The antibody fragment covers a mostly helical surface near the N-terminus of a DnaD domain-containing protein from Bacillaceae. This surface runs from a cluster of glutamates, across a hydrophobic patch, to a polar loop.

Target: MNLKNLSEEEKNLIYSADPFQMTQTILNSNLRGLEKISIESIKSMNLLPVEVVNVLLVYFYSEYAGQVYNRNDLKRLYHLWASAGIRTYEDALEMTERDIHSELGYRP

Starting design: VH: QVQLVQSGAEVKKPGASVKVSCKAFGYTFTDAYMHWVRQAPGQGLEWVGWIDPGDGETNYAQKFQGRVTMTRDTSISTAYMELSRLRSDDTAVYYCARSNDGSILPGLIHYWGQGTMVTVSS VL: DIQMTQSPSSVSASVGDRVTIACRASQSVVTSLNWYQQRPGKAPQLLIYAASFLKSGVPSRFSGSGSGTDFTLTINSLQPEDFATYYCQQTFSSPYTFGGGTKLEIK

Predicted starting complex, target first:
């Protein structure tokens, strides 16, 4: 995934899309119940700007598209970024350079 | 100021081949997929395929599989589309068009070349 | 292959009118649907991506809506420069097929 070469349209999507729409776009599919529950759990938290949330969704779902994952993993990642003070698009981009399995406490 | 500049119009006889070029300006050529789309006179748009200029990987619409070959020369930032065994219904304007595939919005076409008219007549 | 059907194939309208153009996919494309404008003798230009997002610089009188199989492009208060042909395109799966086009003509 190369988030540093995004077009103007792709950046605009990141800054403005609803998390459900963003995830549908990333997955190029209708959302399963697992995605809906996971995304619903972070939508109400209001700790991160929309562009940071959407980068987080790209980071998570690029790895976990169509796979089984813990329904709380997305929420855990959200809390990790919020606690780390990730508040800008640029900060979020730097976080995507990390191995997501390590960030969630799983083996790589 | 992204710009795609295509080669000039071609007139061909049935059974011949044509090779259309598309030179890219204003961006790193290998950072975006190049699509080819054609439009017969008075008709709609028809997607032909794409090439990834980074590694030369291609994807063709089934209708053109076996007759189309897309290539590129990264040293001169130029994409090519060759269509063989031409027939009269291949008469069309052929566009090259850039997108940023492998990202969030695959197949999204931002920029179009000026088009190349290919006329196939006996 | 996903077939894209546009309706109407043509429409006559006057400056200031509101026009709606429909696009139907033969199977769900979720929101992977773009709209292009083509003026006579010119290459197409992107108007709308991801069903409802306007390309930068496109006037707000253009809007897109829909998901799944049924999509619409709406042009409010037509201007002289809006008389063109409009195409939808799905990018859900290869081949990235276009609709047949809707020609918008001055009445």
């Amino acid at each position: 995934m190369n988030l540093k070469n995004l077009s103007e349209e792709e950046k605009n999507l990141i800054y403005s899309a609803d998390p459900f729409q963003m995830t549908q776009t990333i997955l190029n599919s209708n959302l399963r119940g697992l995605e809906k529950i996971s995304i619903e759990s972070i939508k109400s938290m209001n700790l991160l700007p929309v562009e940071v949330v959407n980068v987080l969704l790209v980071y998570f779902y690029s790895e976990y598209a169509g796979q089984v994952y813990n329904r709380n993993d997305l929420k855990r990642l959200y809390h990790l970024w919020a606690s780390a003070g990730i508040r800008t698009y640029e900060d979020a981009l730097e976080m995507t350079e990390r191995d997501i399995h390590s960030e969630l406490g799983y083996r790589p | 100021q992204v710009q795609l500049v295509q080669s000039g119009a071609e007139v061909k006889k049935p059974g011949a081949s044509v090779k259309v070029s598309c030179k890219a300006f204003g961006y790193t050529f290998t950072d975006a997929y190049m699509h080819w789309v054609r439009q017969a006179p008075g008709q709609g748009l028809e997607w032909v395929g794409w090439i990834d200029p980074g590694d030369g990987e291609t994807n063709y619409a089934q209708k053109f599989q076996g007759r189309v070959t897309m290539t590129r020369d990264t040293s001169i930032s130029t994409a090519y589309m060759e269509l063989s065994r031409l027939r009269s219904d291949d008469t069309a304007v052929y566009y090259c068009a850039r997108s940023n595939d492998g990202s969030i919005l695959p197949g999204l076409i931002h920029y179009w070349g000026q088009g190349t008219m290919v006329t196939v007549s006996s | 292959d996903i077939q894209m059907t546009q309706s109407p194939s043509s429409v006559s309208a006057s400056v200031g009118d509101r026009v709606t153009i429909a696009c139907r996919a033969s199977q769900s494309v979720v929101t992977s649907l773009n709209w292009y404008q083509q003026r006579p003798g010119k290459a197409p230009q992107l108007l709308i991506y991801a069903a409802s997002f306007l390309k930068s610089g496109v006037p707000s009188r253009f809007s897109g809506s829909g998901s799944g199989t049924d999509f619409t492009l709406t042009i409010n208060s037509l201007q002289p420069e809006d008389f063109a042909t409009y195409y939808c395109q799905q990018t859900f799966s290869s081949p990235y097929t276009f609709g047949g086009g809707t020609k918008l003509e001055i009445k």

Every structure, gain and loss described here is a computational estimate, not a measurement. Antibody residues are marked HC (heavy chain) or LC (light chain) and numbered sequentially along each chain; unmarked residues belong to the target. Each mutant is built on and compared with the template, the best design so far.

## HC I104L + LC Y49N

HC Ile104, in CDR-H3, rests against target Leu6, Glu10, Ile14, Met22 and Val58, while framework LC Tyr49 hydrogen-bonds to Asn12 and the Glu9 backbone. The pair is predicted to diminish binding greatly. No reliable pose emerges. Asparagine may be too short to replace the tyrosine, but the two effects cannot be separated.

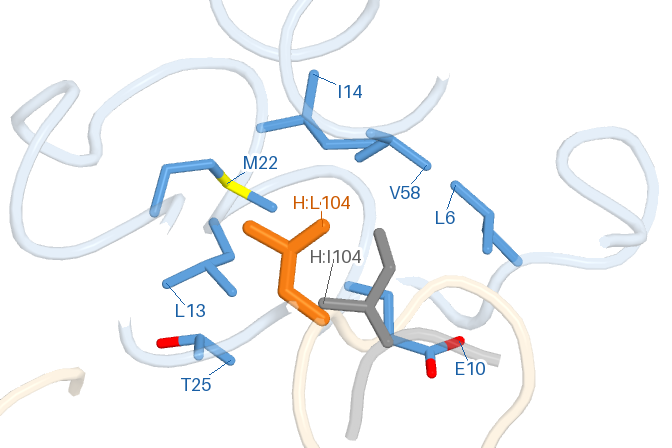
HC I104L overlaid on the template pose near Ile14 and Met22, with the old side chain gray, the new one orange and target residues blue. Throughout, dashed lines are the polar contacts of just the one model drawn; the text goes by what most predictions agree on, which may be fewer bonds.

## HC S103D + LC Y49W

HC Ser103 grazes target Asn2 and Glu10, and LC Tyr49 lies against Glu9. This mutant is a much poorer predicted binder, with uncertain placement. Aspartate could repel Glu10, and tryptophan lacks the tyrosine's hydrogen-bonding hydroxyl.

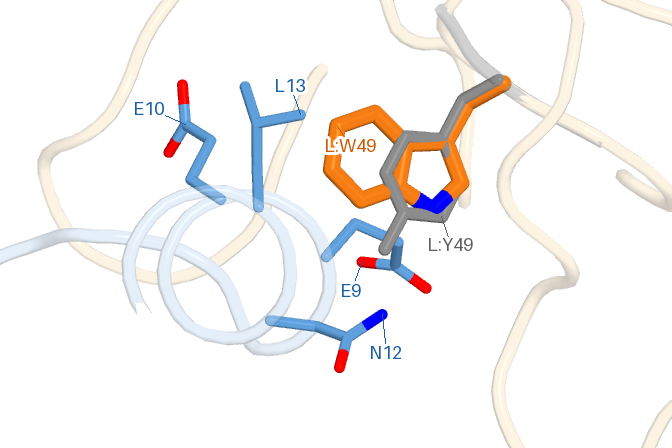
LC Y49W overlaid on the template pose beside Glu9 and Asn12.

## HC N100D

HC Asn100 makes only slight contact with target Ser7 and Glu10. Aspartate here is predicted to be strongly deleterious. No dependable complex is modelled, but since the shape hardly changes, negative charge near the glutamates is the likely cause.

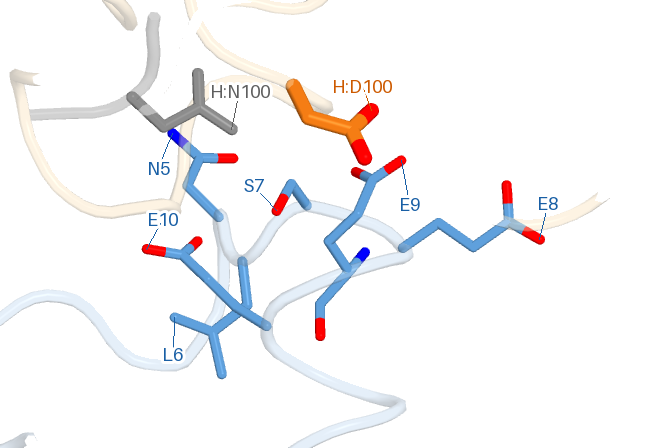
HC N100D overlaid on the template pose near Ser7, Glu9 and Glu10.

## LC F92L

LC Phe92, in CDR-L3, leans on target Asn28 and hydrogen-bonds to it through its own backbone. The leucine mutant is far inferior by the score. Its contacts are uncertain; leucine may lose the ring's packing while offering this loop nothing polar.

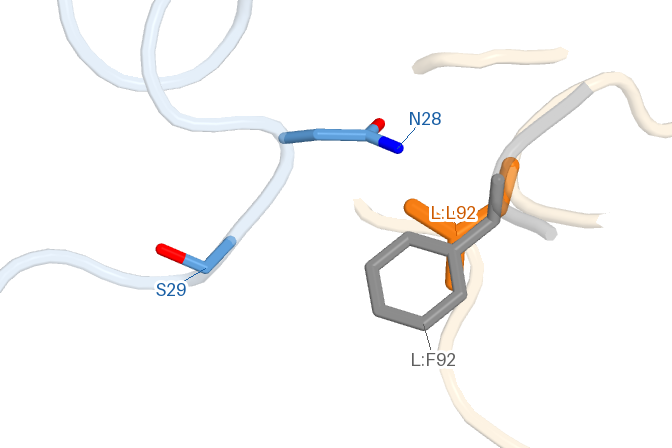
LC F92L beside Asn28 and Ser29.

## HC I104V

HC Ile104 reaches into the hydrophobic patch around target Ile14 and Met22. With valine, the design is expected to be a much weaker binder and has no settled pose. One carbon fewer probably leaves the patch underfilled.

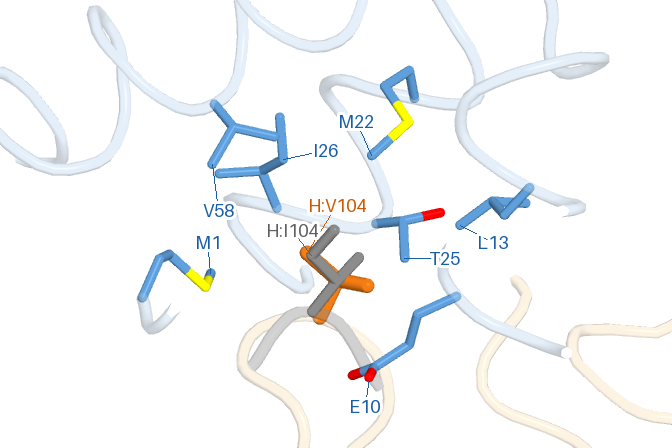
HC I104V among Leu13, Met22, Ile26 and Val58.

## LC T31R

LC Thr31, in CDR-L1, just brushes target Thr25. Arginine is predicted to diminish binding sharply. The model gives no trustworthy contacts, though so long a side chain might crowd the helix.

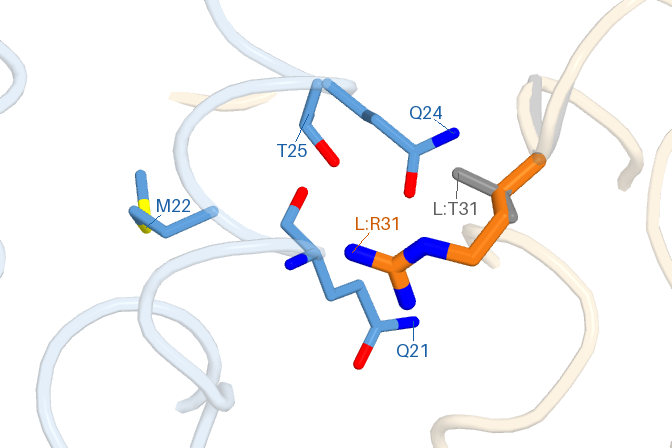
LC T31R overlaid on the template pose near Gln21 and Thr25.

## HC S103N + HC L108S

HC Ser103 lies at the fringe of target Asn2 and Glu10, while HC Leu108 presses on Glu9. The result is a far poorer predicted binder that cannot be placed reliably. Serine may give up the packing on Glu9, although the larger asparagine could also contribute.

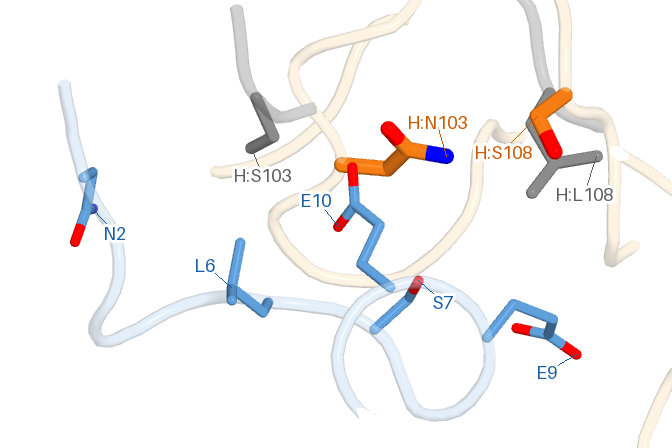
HC S103N + HC L108S overlaid on the template pose near Asn2, Glu9 and Glu10.

## HC L105I

HC Leu105 nestles against target Glu9, Glu10 and Leu13, and its backbone hydrogen-bonds to Glu10. Its isomer is predicted to be highly deleterious, leaving the pose unresolved. Branching closer to the backbone may disturb that snug arrangement.

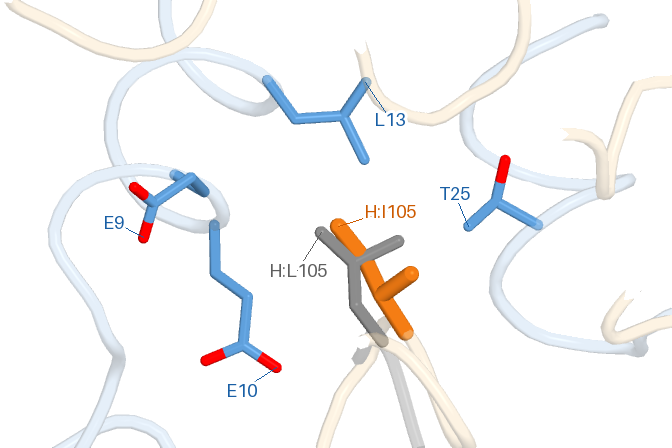
HC L105I next to Glu9, Glu10 and Leu13.

## HC N100R + LC V30G

HC Asn100 skims target Ser7 and Glu10, while LC Val30 contacts Gln24, Ser29 and Asn30. This combination is expected to be a far weaker binder. Its geometry is uncertain, but glycine removes the packing side chain, and arginine may be too bulky despite its complementary charge.

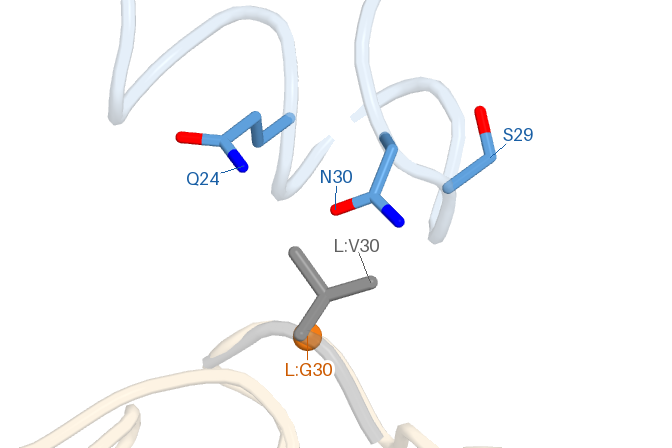
LC V30G overlaid on the template pose by Gln24, Ser29 and Asn30.

## HC L105Y

HC Leu105 sits on the helical turn spanning target Glu9 to Leu13. Tyrosine is greatly inferior by the score and yields no convincing complex. The ring probably overfills a space suited to leucine.

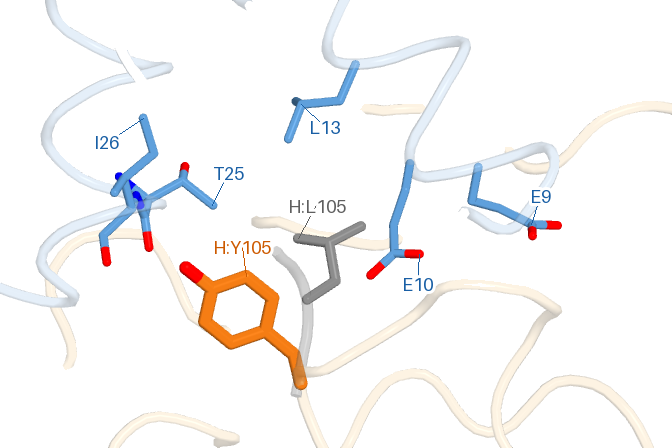
HC L105Y overlaid on the template pose near Glu10, Leu13 and Thr25.

## HC N100Q + LC V30A

HC Asn100 is marginally in touch with target Ser7 and Glu10, and LC Val30 meets Gln24 and the polar loop. Together the substitutions are predicted to diminish binding severely. No new contacts can be trusted. Reduced packing by alanine, a poor fit for glutamine, or both could be responsible.

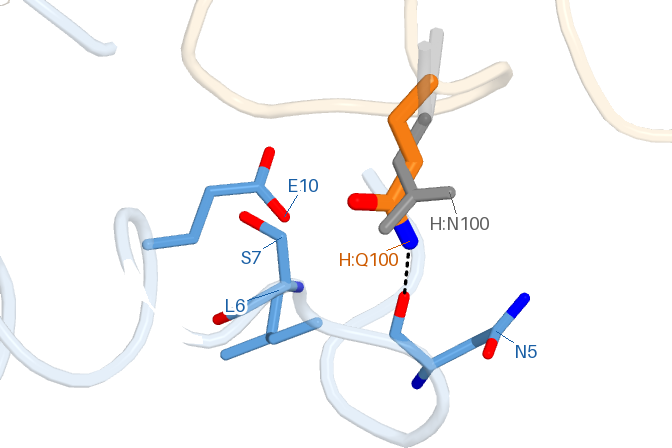
HC N100Q near Leu6, Ser7 and Glu10.

## LC V30M + LC L54K

LC Val30 lies against target Gln24, Ser29 and Asn30, whereas LC Leu54 scarcely reaches Asn12. This is a poorer predicted binder, though by less than the preceding mutants. With the pose again uncertain, contacts do not explain the milder loss.

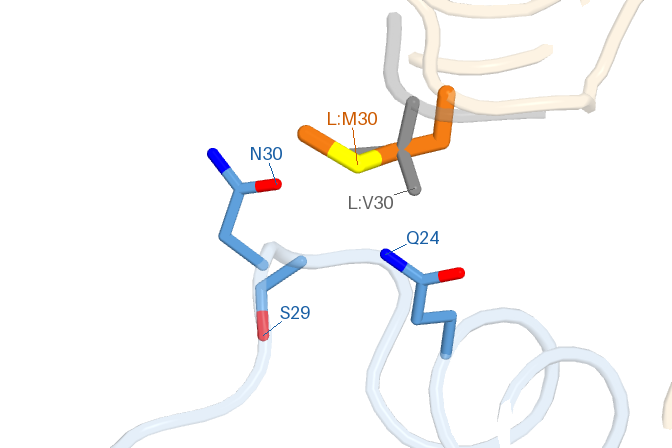
LC V30M beside Gln24, Ser29 and Asn30.

## LC T91K

LC Thr91 has only a glancing contact with target Asn28. Lysine is predicted to be very deleterious, and no firm pose results. A long, charged side chain here might disrupt the antibody's own loop packing.

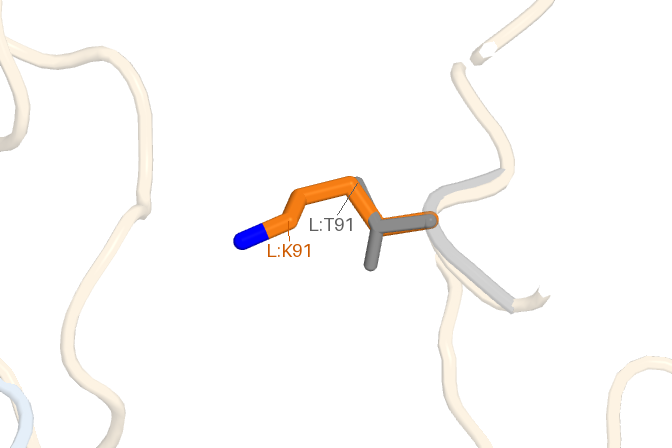
LC T91K overlaid on the template pose, with no target residue close enough to draw.

## LC F92K

LC Phe92 holds target Asn28 through packing and a backbone hydrogen bond. Lysine is predicted to boost binding, and this mutant becomes the template. LC Lys92 keeps both interactions and adds a hydrogen bond to the Asn28 backbone. That donor, which leucine lacks, plausibly explains their opposite outcomes.

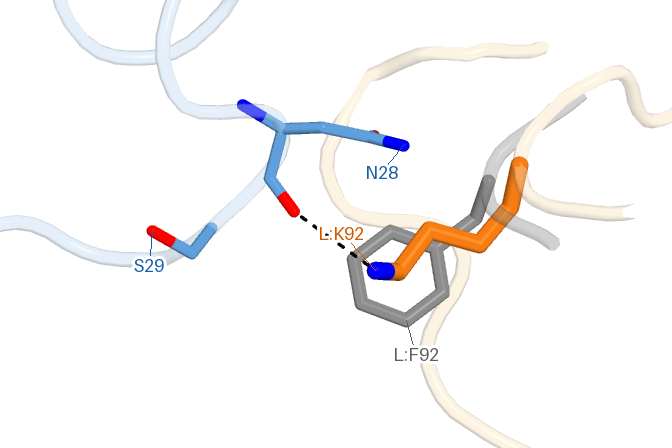
LC F92K beside Asn28 and Ser29.

## HC I104L + LC S32Q

HC Ile104 contacts target Leu6, Glu10, Ile14, Met22 and Val58, and LC Ser32 hydrogen-bonds to Asn28. The mutant is expected to be a stronger binder, so both substitutions join LC F92K in the template.

HC Leu104 trades Leu6 and Val58 for Met1, Thr25 and Ile26, keeping its backbone bond to Glu10. LC Gln32 loses the Asn28 bond and only grazes that residue and Thr25. Elsewhere, Gln21 gains hydrogen bonds with LC Thr31 and the LC Ala50 backbone but loses contact with LC Phe53, and LC Tyr49 releases the Glu9 backbone.

The interface seems to resettle as a whole, and neither substitution can be credited alone. The earlier loss with HC I104L may reflect its partner, LC Y49N, or the different template.

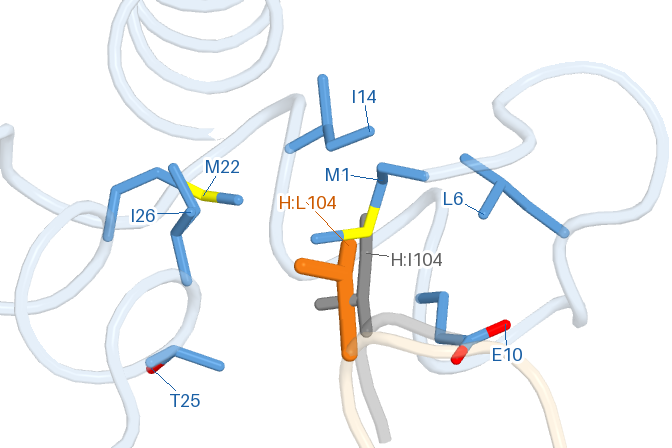
HC I104L among Met1, Ile14, Met22, Thr25 and Ile26.

## LC F53N

LC Phe53, in CDR-L2, covers target Leu13, Ser16 and Ala17. Asparagine makes a much poorer predicted binder. It only brushes Leu13, Ser16 and Gln21. Although LC Tyr49 regains its bond to Glu9, the bonds from HC Ser103 to Glu10 and LC Thr31 to Gln21 vanish, and HC Leu104 leaves Thr25. The ring probably shields a nonpolar spot and steadies the wider interface.

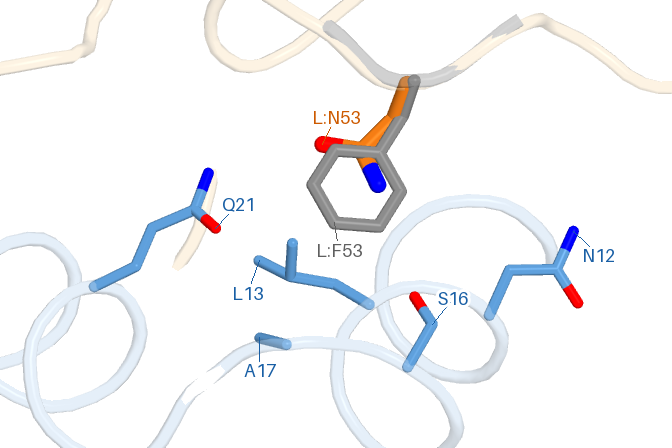
LC F53N facing Leu13, Ser16, Ala17 and Gln21.

## HC L104R

HC Leu104 occupies the patch lined by target Met1, Ile14, Met22 and Ile26. Arginine is far inferior by the score, with no credible pose. Burying a charge among these side chains is probably too costly, even with Glu10 nearby.

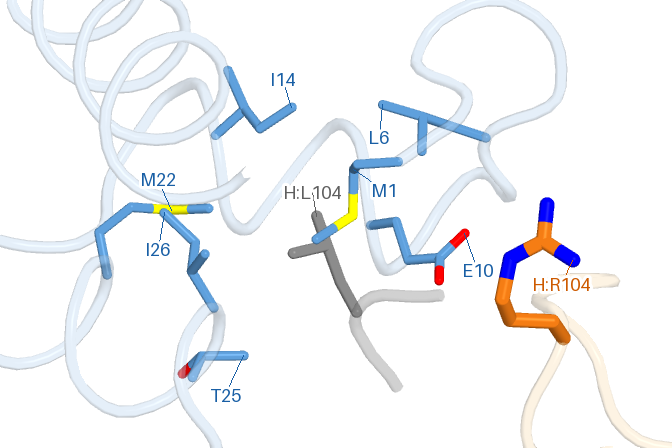
HC L104R overlaid on the template pose near Glu10, Ile14 and Met22.

## What the predictions favor

The best design carries HC I104L + LC S32Q + LC F92K. It is a far better predicted binder than the start, and its interface is modelled with moderate confidence.

Final design: VH: QVQLVQSGAEVKKPGASVKVSCKAFGYTFTDAYMHWVRQAPGQGLEWVGWIDPGDGETNYAQKFQGRVTMTRDTSISTAYMELSRLRSDDTAVYYCARSNDGSLLPGLIHYWGQGTMVTVSS VL: DIQMTQSPSSVSASVGDRVTIACRASQSVVTQLNWYQQRPGKAPQLLIYAASFLKSGVPSRFSGSGSGTDFTLTINSLQPEDFATYYCQQTKSSPYTFGGGTKLEIK

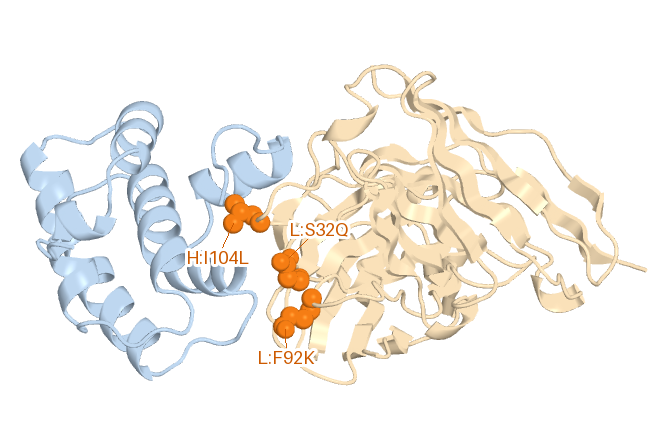
The final complex, with the target pale blue, the binder pale orange and side chains that differ from the start as orange spheres.

The predictions favor a CDR-H3 whose backbone hydrogen-bonds to target Glu10 while its aliphatic side chains fit closely. HC 104 suits leucine, at least alongside LC Gln32 and LC Lys92, and HC 105 prefers leucine to isoleucine or tyrosine. HC Asn100, HC Leu108 and HC His110 surround Glu9 with hydrogen bonds and packing.

On the light chain, they favor the ring of LC Phe53 over Leu13 and Ala17, and a long donor, LC Lys92, for the Asn28 backbone. LC Thr31 supplies a small polar partner for Gln21. LC Tyr49 and LC Val30 appear worth keeping, though both are changed only in double mutants.

They disfavor added negative charge near the glutamates, a smaller or charged residue at HC 104, and long basic side chains at LC 31 or LC 91, where slight starting contact does not mean freedom to substitute.